# Shaping an antibody against an arginine-rich surface

An arginine on a helix, met by a pair of antibody tyrosines, marks this site on the stress-response A/B barrel domain-containing protein of Leifsonia xyli subsp. xyli.

Target sequence: MTIRHVVMLKLATEDPSERAEQVARIKAGIESLPAVVPEILSFEVGINALFSGENHDVVLIGDFADAEALQRYVDAPAHREIAGYIRTVVRGRSAVDFEL

Starting antibody Fv: VH: EVQLQESGPSLVKPSQTLSLTCSVTGDSKGYYDASWIRKFPGNKLEYMGYIYDERDIFYHPSLKSRISITRDTSKNQYYLQLNSVTTEDTATYYCASPAESVWGAGTTVTVSS VL: DIVLTQSPATLSVTPGDSVSLSCRASQSVSKDLHWYQQKSHESPRLLIKYGTKRESGIPSRFSGSGSGTDFTLSINSVETEDFGMYFCQQNKGEPATFGGGTKLEIK

Predicted starting complex, target first:
């Protein structure tokens, strides 16, 4: 019952310089998680390349063994640190969690 | 423009439960995050907690045993519940959205017999 | 908890003076420190985010500097509308914490 966790983020800023900086920090923070959060079976981060302003800015895609593993990832200290930053810069979040 | 408004009782008796509502109005783009902050007499600010969604909730450790933060997305409302209050819980309570840099006007709650 | 110590507790100045407000963190918060202004009977207003970045609509006389543990909010040529409370806030560690505040008042 592998769970695929898909999250899309829309930044609050409309300044291109701030967006680039914030996206870079989000990507680096998310990409650091697999090394310290064993619940992450796979993790991919995409940066929006087209239709800026309309599309979301970042997508993450991760696989977890089950819903309990996903919850442990959510509660992990390393995740909470980058999630704390994300909450200060993101105005929109969409997510789908589905079984593979 | 997003606006936040706190509502609830201005007076609560000791040992009772304090319940506050944060209503979100204006051009809401799916706000999914609400923080609660309180300001004590003497101007000390305390970050009480947040709800990001039902799976990502934080409570200040000193409040963990008696605080609950919930939401109703159909009403664009967020709720704070603080159980077993004492006079030390007298404060001005704010809800806030960090990403939109918006705070509510605040609501003052006095805990007194 | 990360303790933020603000100094001085009170600053009495004449409009036109330039001032600096200090915030010291008990451990490094990197650049995750923010400055708020709060006037009587108003909600806090974000002035400076991430140590140095002025929020949109904030007058250029406000500036922030520092990283790690030592941060400064500077107000160049204080105006009468600037009197009130100033708080620093960090969100590097959980819980987020606030400093004790500096009151800026007219001499």
């Amino acid at each position: 019952m592998t769970i695929r966790h898909v999250v899309m983020l829309k930044l609050a800023t409309e300044d291109p310089s701030e967006r680039a900086e914030q996206v870079a920090r989000i990507k680096a923070g998310i990409e650091s998680l697999p090394a310290v959060v064993p619940e992450i079976l796979s993790f991919e981060v995409g940066i929006n390349a087209l239709f800026s302003g309309e599309n979301h800015d970042v997508v993450l895609i991760g696989d977890f063994a089950d819903a309990e593993a996903l919850q442990r990832y959510v509660d992990a200290p390393a995740h909470r640190e980058i999630a704390g930053y994300i909450r200060t810069v993101v105005r929109g979040r969409s997510a789908v969690d589905f079984e593979l | 423009e997003v606006q936040l408004q706190e509502s609830g009782p201005s007076l609560v008796k000791p040992s009772q439960t304090l319940s506050l509502t944060c209503s979100v109005t204006g051009d809401s783009k799916g706000y999914y995050d609400a923080s609660w902050i309180r300001k004590f007499p003497g101007n000390k600010l305390e970050y009480m907690g947040y709800i990001y969604d039902e799976r990502d909730i934080f409570y200040h450790p000193s409040l963990k045993s008696r605080i609950s933060i919930t939401r109703d997305t159909s009403k664009n409302q967020y709720y704070l519940q603080l159980n077993s209050v004492t006079t030390e819980d007298t404060a001005t309570y704010y809800c806030a959205s960090p990403a939109e840099s918006v705070w509510g006007a605040g609501t003052t709650v006095t805990v007194s017999s | 908890d990360i303790v933020l110590t603000q100094s001085p507790a009170t600053l009495s100045v004449t409009p036109g003076d330039s001032v600096s407000l200090s915030c010291r963190a008990s451990q490094s918060v990197s650049k995750d420190l923010h400055w708020y202004q709060q006037k009587s009977h108003e909600s806090p207003r974000l002035l400076i985010k991430y140590g140095t970045k002025r929020e949109s609509g904030i007058p250029s006389r406000f500036s922030g500097s520092g990283s790690g543990t030592d941060f400064t909010l500077s107000i160049n040529s204080v105006e009468t509308e600037d009197f009130g409370m100033y708080f620093c806030q960090q969100n590097k560690g959980e819980p987020a914490t606030f400093g004790g505040g500096t009151k800026l008042e007219i001499k």

All structures and outcomes here come from a structural model, so they are plausible predictions that no measurement has verified. Numbering runs sequentially along each chain. Binder residues are marked heavy or light, and all others belong to the target.

That arginine is Arg87, and the tyrosines are heavy Tyr50 and heavy Tyr52. Around them, heavy Asp53 pairs with Arg93, heavy Glu100 with Arg91, light Asp32 with Arg25 and light Glu94 with Arg80, while light-chain lysines meet Glu18, Glu21 and Glu81. Each design is built on, and compared with, the best so far, called the template.

## Design 1

Heavy p.Tyr50Val + heavy p.Tyr52Gly leaves predicted affinity about level, and the template stays. The valine still rests on Arg87, but the glycine gives up that residue and only grazes Arg93. Heavy Asp33 gains a salt bridge to Arg93 as heavy Glu100 loses its own to Arg91, so the exchanges may roughly cancel.

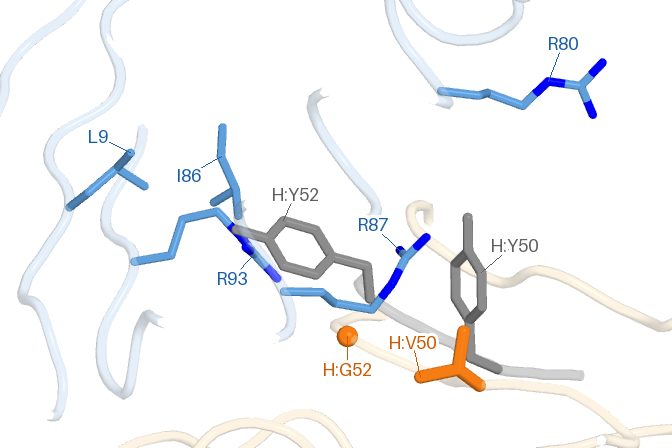
Heavy p.Tyr50Val + heavy p.Tyr52Gly, with old side chains in gray, new ones in orange, and target residues including Arg87 and Arg93 in blue. The close-ups each come from a single predicted structure, whose polar contacts are dashed; the text counts only contacts that most of the models share.

## Design 2

Heavy p.Ala99Ser + light p.Glu94Asp gives a predicted loss. In the template, heavy Ala99 of CDR-H3 skims the stretch from Arg87 to Arg91, and light Glu94 of CDR-L3 pairs with Arg80. A shorter acid might struggle to reach, but the new complex is too uncertain to show it.

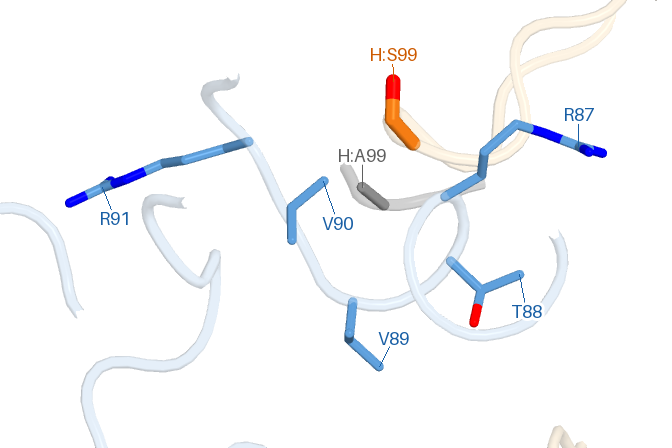
Heavy p.Ala99Ser beside target Arg87 through Arg91.

## Design 3

Heavy p.Ala99Thr + light p.Asp32Tyr + light p.Lys49Glu comes out far behind in the prediction. No reliable placement of the binder emerges. Chemically, the light edits remove the charges that paired with Arg25 and Glu18, and could set an acid against the latter.

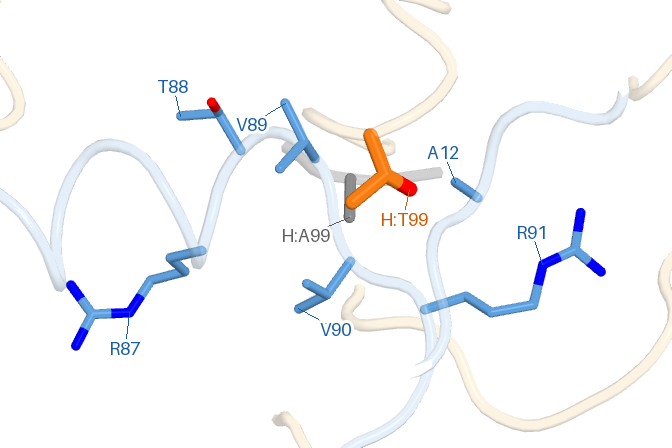
Heavy p.Ala99Thr with target Ala12 and Arg87 through Arg91.

## Design 4

With heavy p.Ala99Ser + heavy p.Ser101Pro + light p.Asn91Thr, predicted affinity hardly moves, and the template is kept. The serine hydrogen-bonds to the Val90 backbone, the proline and threonine make no lasting contact, and heavy Glu100 loses its bridge to Arg91. Serine is tolerated here, which casts suspicion on the shortened acid in design 2.

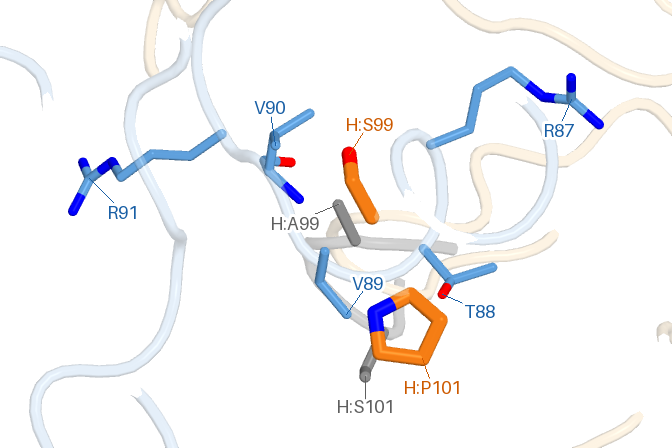
Heavy p.Ala99Ser + heavy p.Ser101Pro with target Arg87 through Arg91.

## Design 5

Heavy p.Ala99Tyr + light p.Glu94Trp is predicted to weaken binding greatly. The model settles on no trustworthy arrangement. Plausibly the tyrosine is too large for the alanine's space, while tryptophan cannot replace the salt bridge to Arg80.

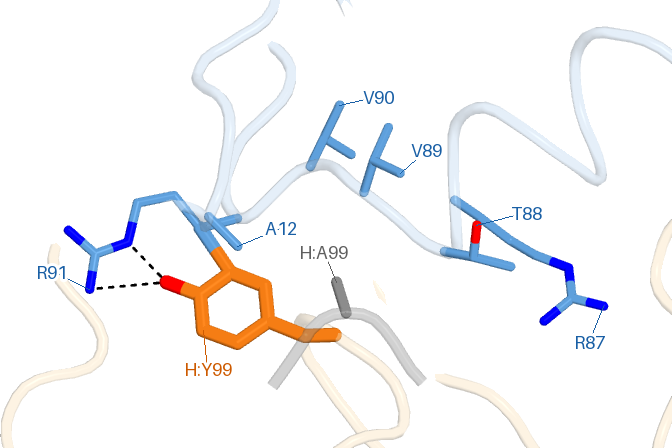
Heavy p.Ala99Tyr with target Ala12 and Arg87 through Arg91.

## Design 6

Heavy p.Asp53Ser + light p.Gly93Lys brings a predicted gain and becomes the template. The serine, in CDR-H2, gives up the salt bridge to Arg93, and the lysine, like the glycine before it, has no steady partner. Heavy Glu100 also loses its bridge to Arg91. These contacts do not explain the gain.

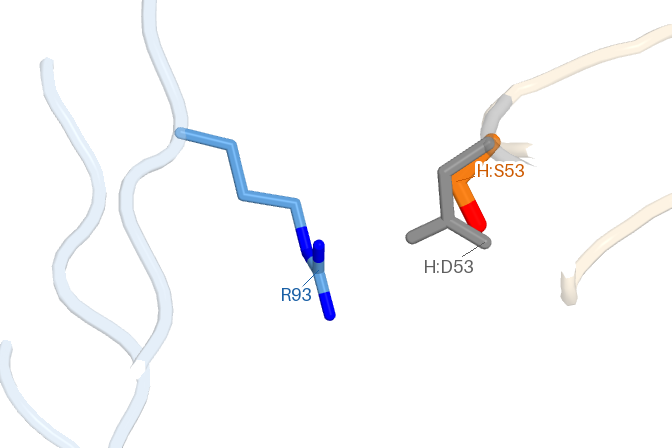
Heavy p.Asp53Ser with target Arg93.

## Design 7

For heavy p.Asp56Glu + light p.Asp32Glu + light p.Lys92His, predicted affinity falls steeply. Heavy Asp56 sits against Val74 and pairs with Arg80, and the longer glutamate does neither. The histidine loses the lysine's bridge to Glu81, whereas light Glu32 keeps Arg25 and adds contact with Tyr85. The broken ion pairs are the likelier cause, and they show that keeping a charge need not keep its partner.

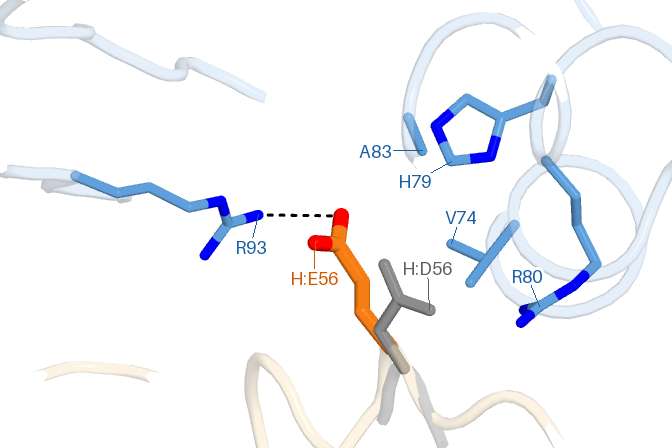
Heavy p.Asp56Glu among target Val74, His79, Arg80 and Arg93.

## Design 8

Heavy p.Tyr32Leu + light p.Glu94Asp is expected to reduce affinity. Heavy Tyr32 of CDR-H1 lies against Arg93 and hydrogen-bonds to its backbone, and leucine loses both interactions. The aspartate, one methylene shorter than glutamate, no longer bridges to Arg80. Either change could account for the result.

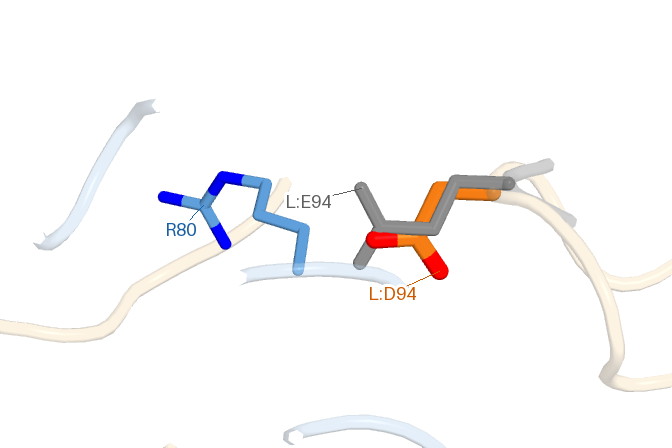
Light p.Glu94Asp with target Arg80.

## Design 9

Heavy p.Gly30Val + heavy p.Tyr50Ile produces a large predicted loss. Isoleucine still leans on Arg87 but lacks the tyrosine's hydrogen bond to Arg80. The valine finds no partner, and heavy Ser35 loses its bond to Arg87. Design 1 tolerates valine at heavy position 50, so any need for the ring seems to depend on its surroundings, or the replaced glycine may matter more.

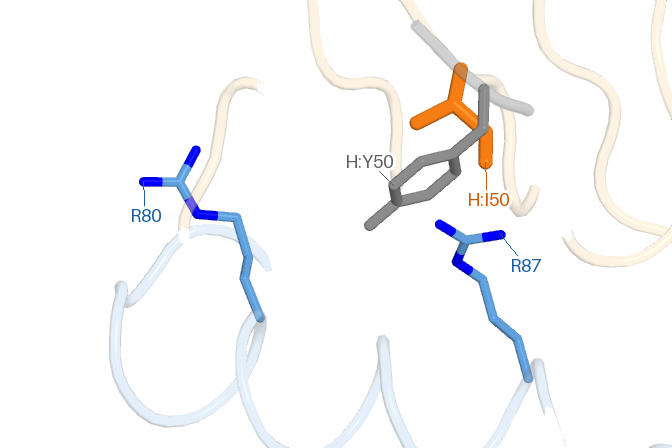
Heavy p.Tyr50Ile with target Arg80 and Arg87.

## Design 10

Light p.Asp32Thr + light p.Glu94Met comes out behind in the prediction. Both acids become neutral, and their salt bridges to Arg25 and Arg80 disappear. Methionine has ample length yet only brushes Arg80, suggesting that light position 94 needs charge as well as reach.

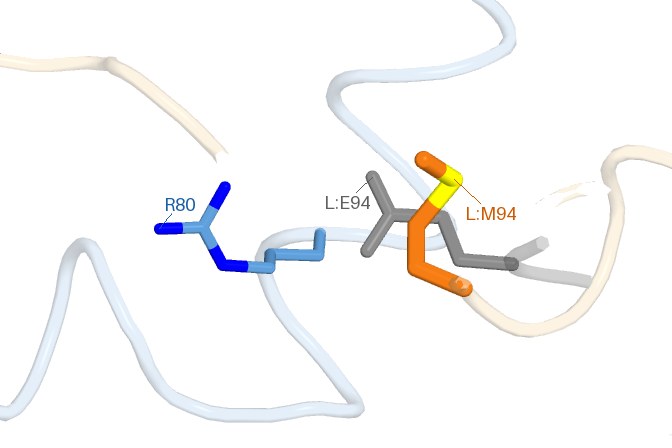
Light p.Glu94Met with target Arg80.

## Design 11

With heavy p.Tyr52Ile + heavy p.Phe58Tyr + light p.Ala96Pro, predicted affinity rises, and all three edits enter the template. Isoleucine touches Arg87 and Arg93 more faintly than the ring it replaces, heavy Tyr58 stays against Arg80, and the proline makes no steady contact. Heavy Ser35 and heavy Asp56 lose polar links to Arg87 and Arg80, respectively. The contacts offer no clear reason for the gain, though proline might stiffen CDR-L3.

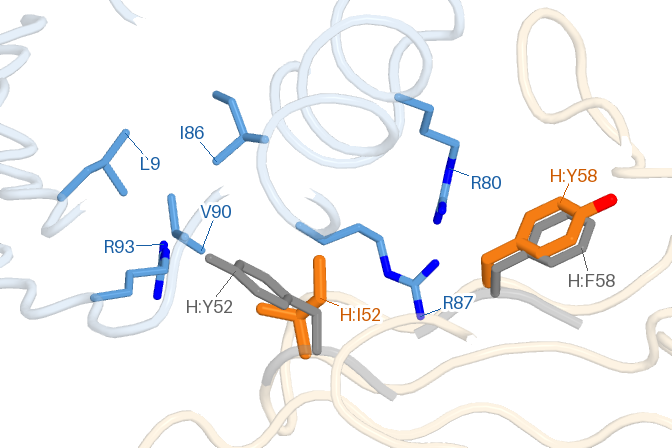
Heavy p.Tyr52Ile + heavy p.Phe58Tyr with target Arg80, Arg87 and Arg93.

## Design 12

Heavy p.Tyr31Asn + heavy p.Ala34Asp is predicted to strengthen binding and is carried forward. The asparagine surrenders the tyrosine's packing on Val90 and Arg91, and the aspartate has no steady target contact. The benefit may be indirect, through a resettled CDR-H1: heavy Tyr32 now lies on Arg91, and Arg87 gains heavy Ser35 and heavy Tyr47 as partners while losing heavy Ala99 and heavy Glu100.

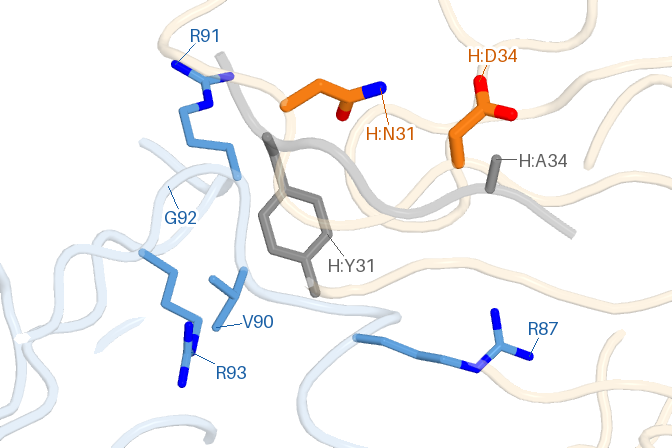
Heavy p.Tyr31Asn + heavy p.Ala34Asp with target Arg87, Val90 and Arg91.

## Design 13

Heavy p.Ile52Arg + light p.Tyr50Met is expected to reduce affinity sharply. The new arginine retains contact with Arg87 but brings positive charge close to Arg93. In CDR-L2, methionine loses the tyrosine's packing against Tyr85 and its hydrogen bond to Thr88. Repulsion and the missing ring probably both contribute.

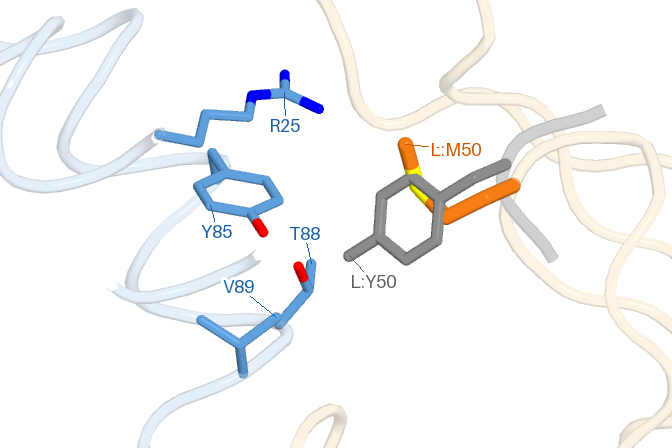
Light p.Tyr50Met with target Arg25, Tyr85 and Thr88.

## Design 14

Heavy p.Gly30Asp + light p.Lys49Val lands far behind the template in the prediction. The aspartate merely skirts Arg91 through Arg93, forming no ion pair, while valine removes the framework lysine's bridge to Glu18. Arg80 also loses its polar links to heavy Tyr50 and heavy Asp56, so the disturbance seems to spread beyond the edited sites.

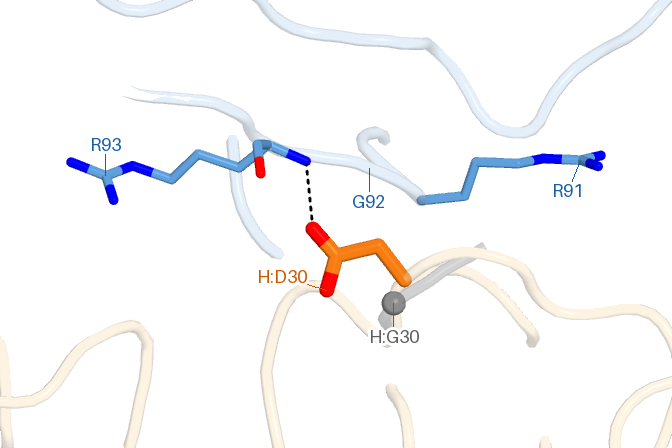
Heavy p.Gly30Asp beside target Arg91, Gly92 and Arg93.

## Design 15

After heavy p.Tyr50Lys + light p.Asn91Tyr, predicted affinity falls a long way. The lysine bonds to the Arg87 backbone, replacing the tyrosine's packing there and its bond to Arg80. The new light tyrosine trades a hydrogen bond to the Gly84 backbone for contact with Thr88. The binder shifts, and heavy Asp33 and heavy Ser35 release Arg87, which probably outweighs the new backbone bonds.

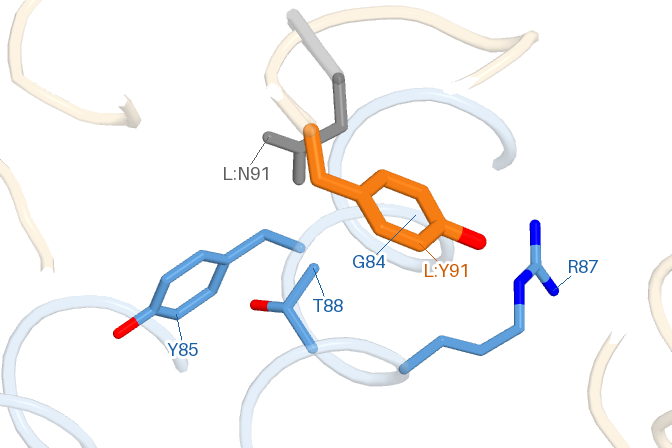
Light p.Asn91Tyr with target Gly84, Tyr85, Arg87 and Thr88.

## Design 16

Heavy p.Asp33Asn + heavy p.Ser35Arg is predicted to weaken binding severely. Together the edits remove Arg87's counter-charge and put a cation where it had a hydroxyl partner. Both new side chains bond to target backbone, but the binder moves, and Arg87 pairs with heavy Asp56 and light Glu94 instead. Its former pocket apparently no longer suits a positive charge.

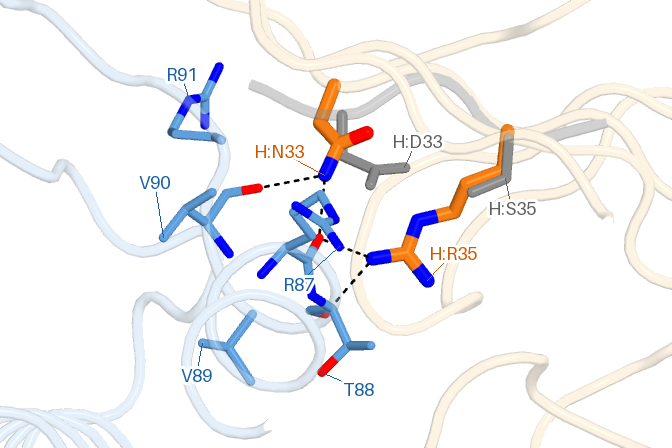
Heavy p.Asp33Asn + heavy p.Ser35Arg near target Arg87 through Arg91, with the old binder superposed on the new pose.

## Design 17

Heavy p.Pro98Gly + light p.Asn91Thr gives a large predicted loss. Glycine loses the proline's contact with Thr88, and threonine loses the bond to the Gly84 backbone. The same threonine is tolerated in design 4, whose template has no such bond to lose. That bond, the lost packing or a floppier CDR-H3 could explain the difference.

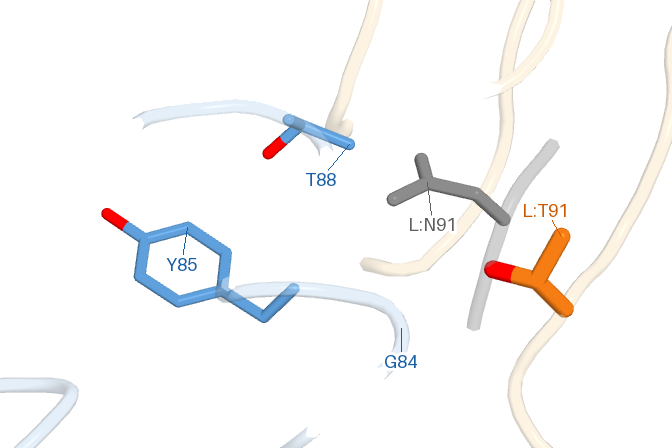
Light p.Asn91Thr with target Gly84, Tyr85 and Thr88.

## The final design

Design 12 is the best overall, far ahead of the start in the prediction and with a confidently modelled interface. It carries heavy p.Tyr31Asn + p.Ala34Asp + p.Tyr52Ile + p.Asp53Ser + p.Phe58Tyr, and light p.Gly93Lys + p.Ala96Pro.

Final sequence: VH: EVQLQESGPSLVKPSQTLSLTCSVTGDSKGNYDDSWIRKFPGNKLEYMGYIISERDIYYHPSLKSRISITRDTSKNQYYLQLNSVTTEDTATYYCASPAESVWGAGTTVTVSS VL: DIVLTQSPATLSVTPGDSVSLSCRASQSVSKDLHWYQQKSHESPRLLIKYGTKRESGIPSRFSGSGSGTDFTLSINSVETEDFGMYFCQQNKKEPPTFGGGTKLEIK

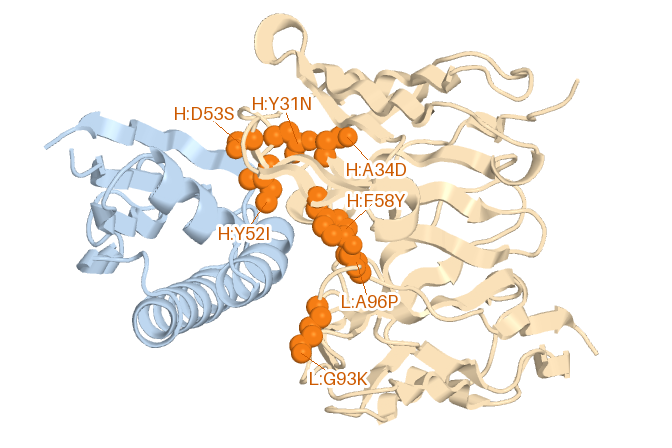
The whole final complex, with the target pale blue, the binder pale orange and side chains that differ from the start as orange spheres.

## What this target wants

The predictions favor a pocket for Arg87 built from an acid at heavy 33, a small hydroxyl at heavy 35, and packing from heavy Tyr47, Tyr50 and Ile52. For Arg80 they favor acids of matched length, aspartate at heavy 56 and glutamate at light 94. The light chain should also offer an acid at position 32 for Arg25, and lysines at 49 and 92 for Glu18 and Glu81. Light Lys53 pairs with Glu21 but is untested.

From Gly84 to Arg93, the model favors a close fit: tyrosines at heavy 32 and light 50, asparagine at light 91, proline at heavy 98 and a small residue at heavy 99. It disfavors bulk at that last position, new cations facing Arg87 or Arg93, and removal of the light chain's ion pairs.

Because every design combines edits, these preferences remain inferences. The predicted gains come with side chains that add little direct contact, and one even removes a salt bridge, so the favored course is to preserve the main partners and vary the loop residues around them.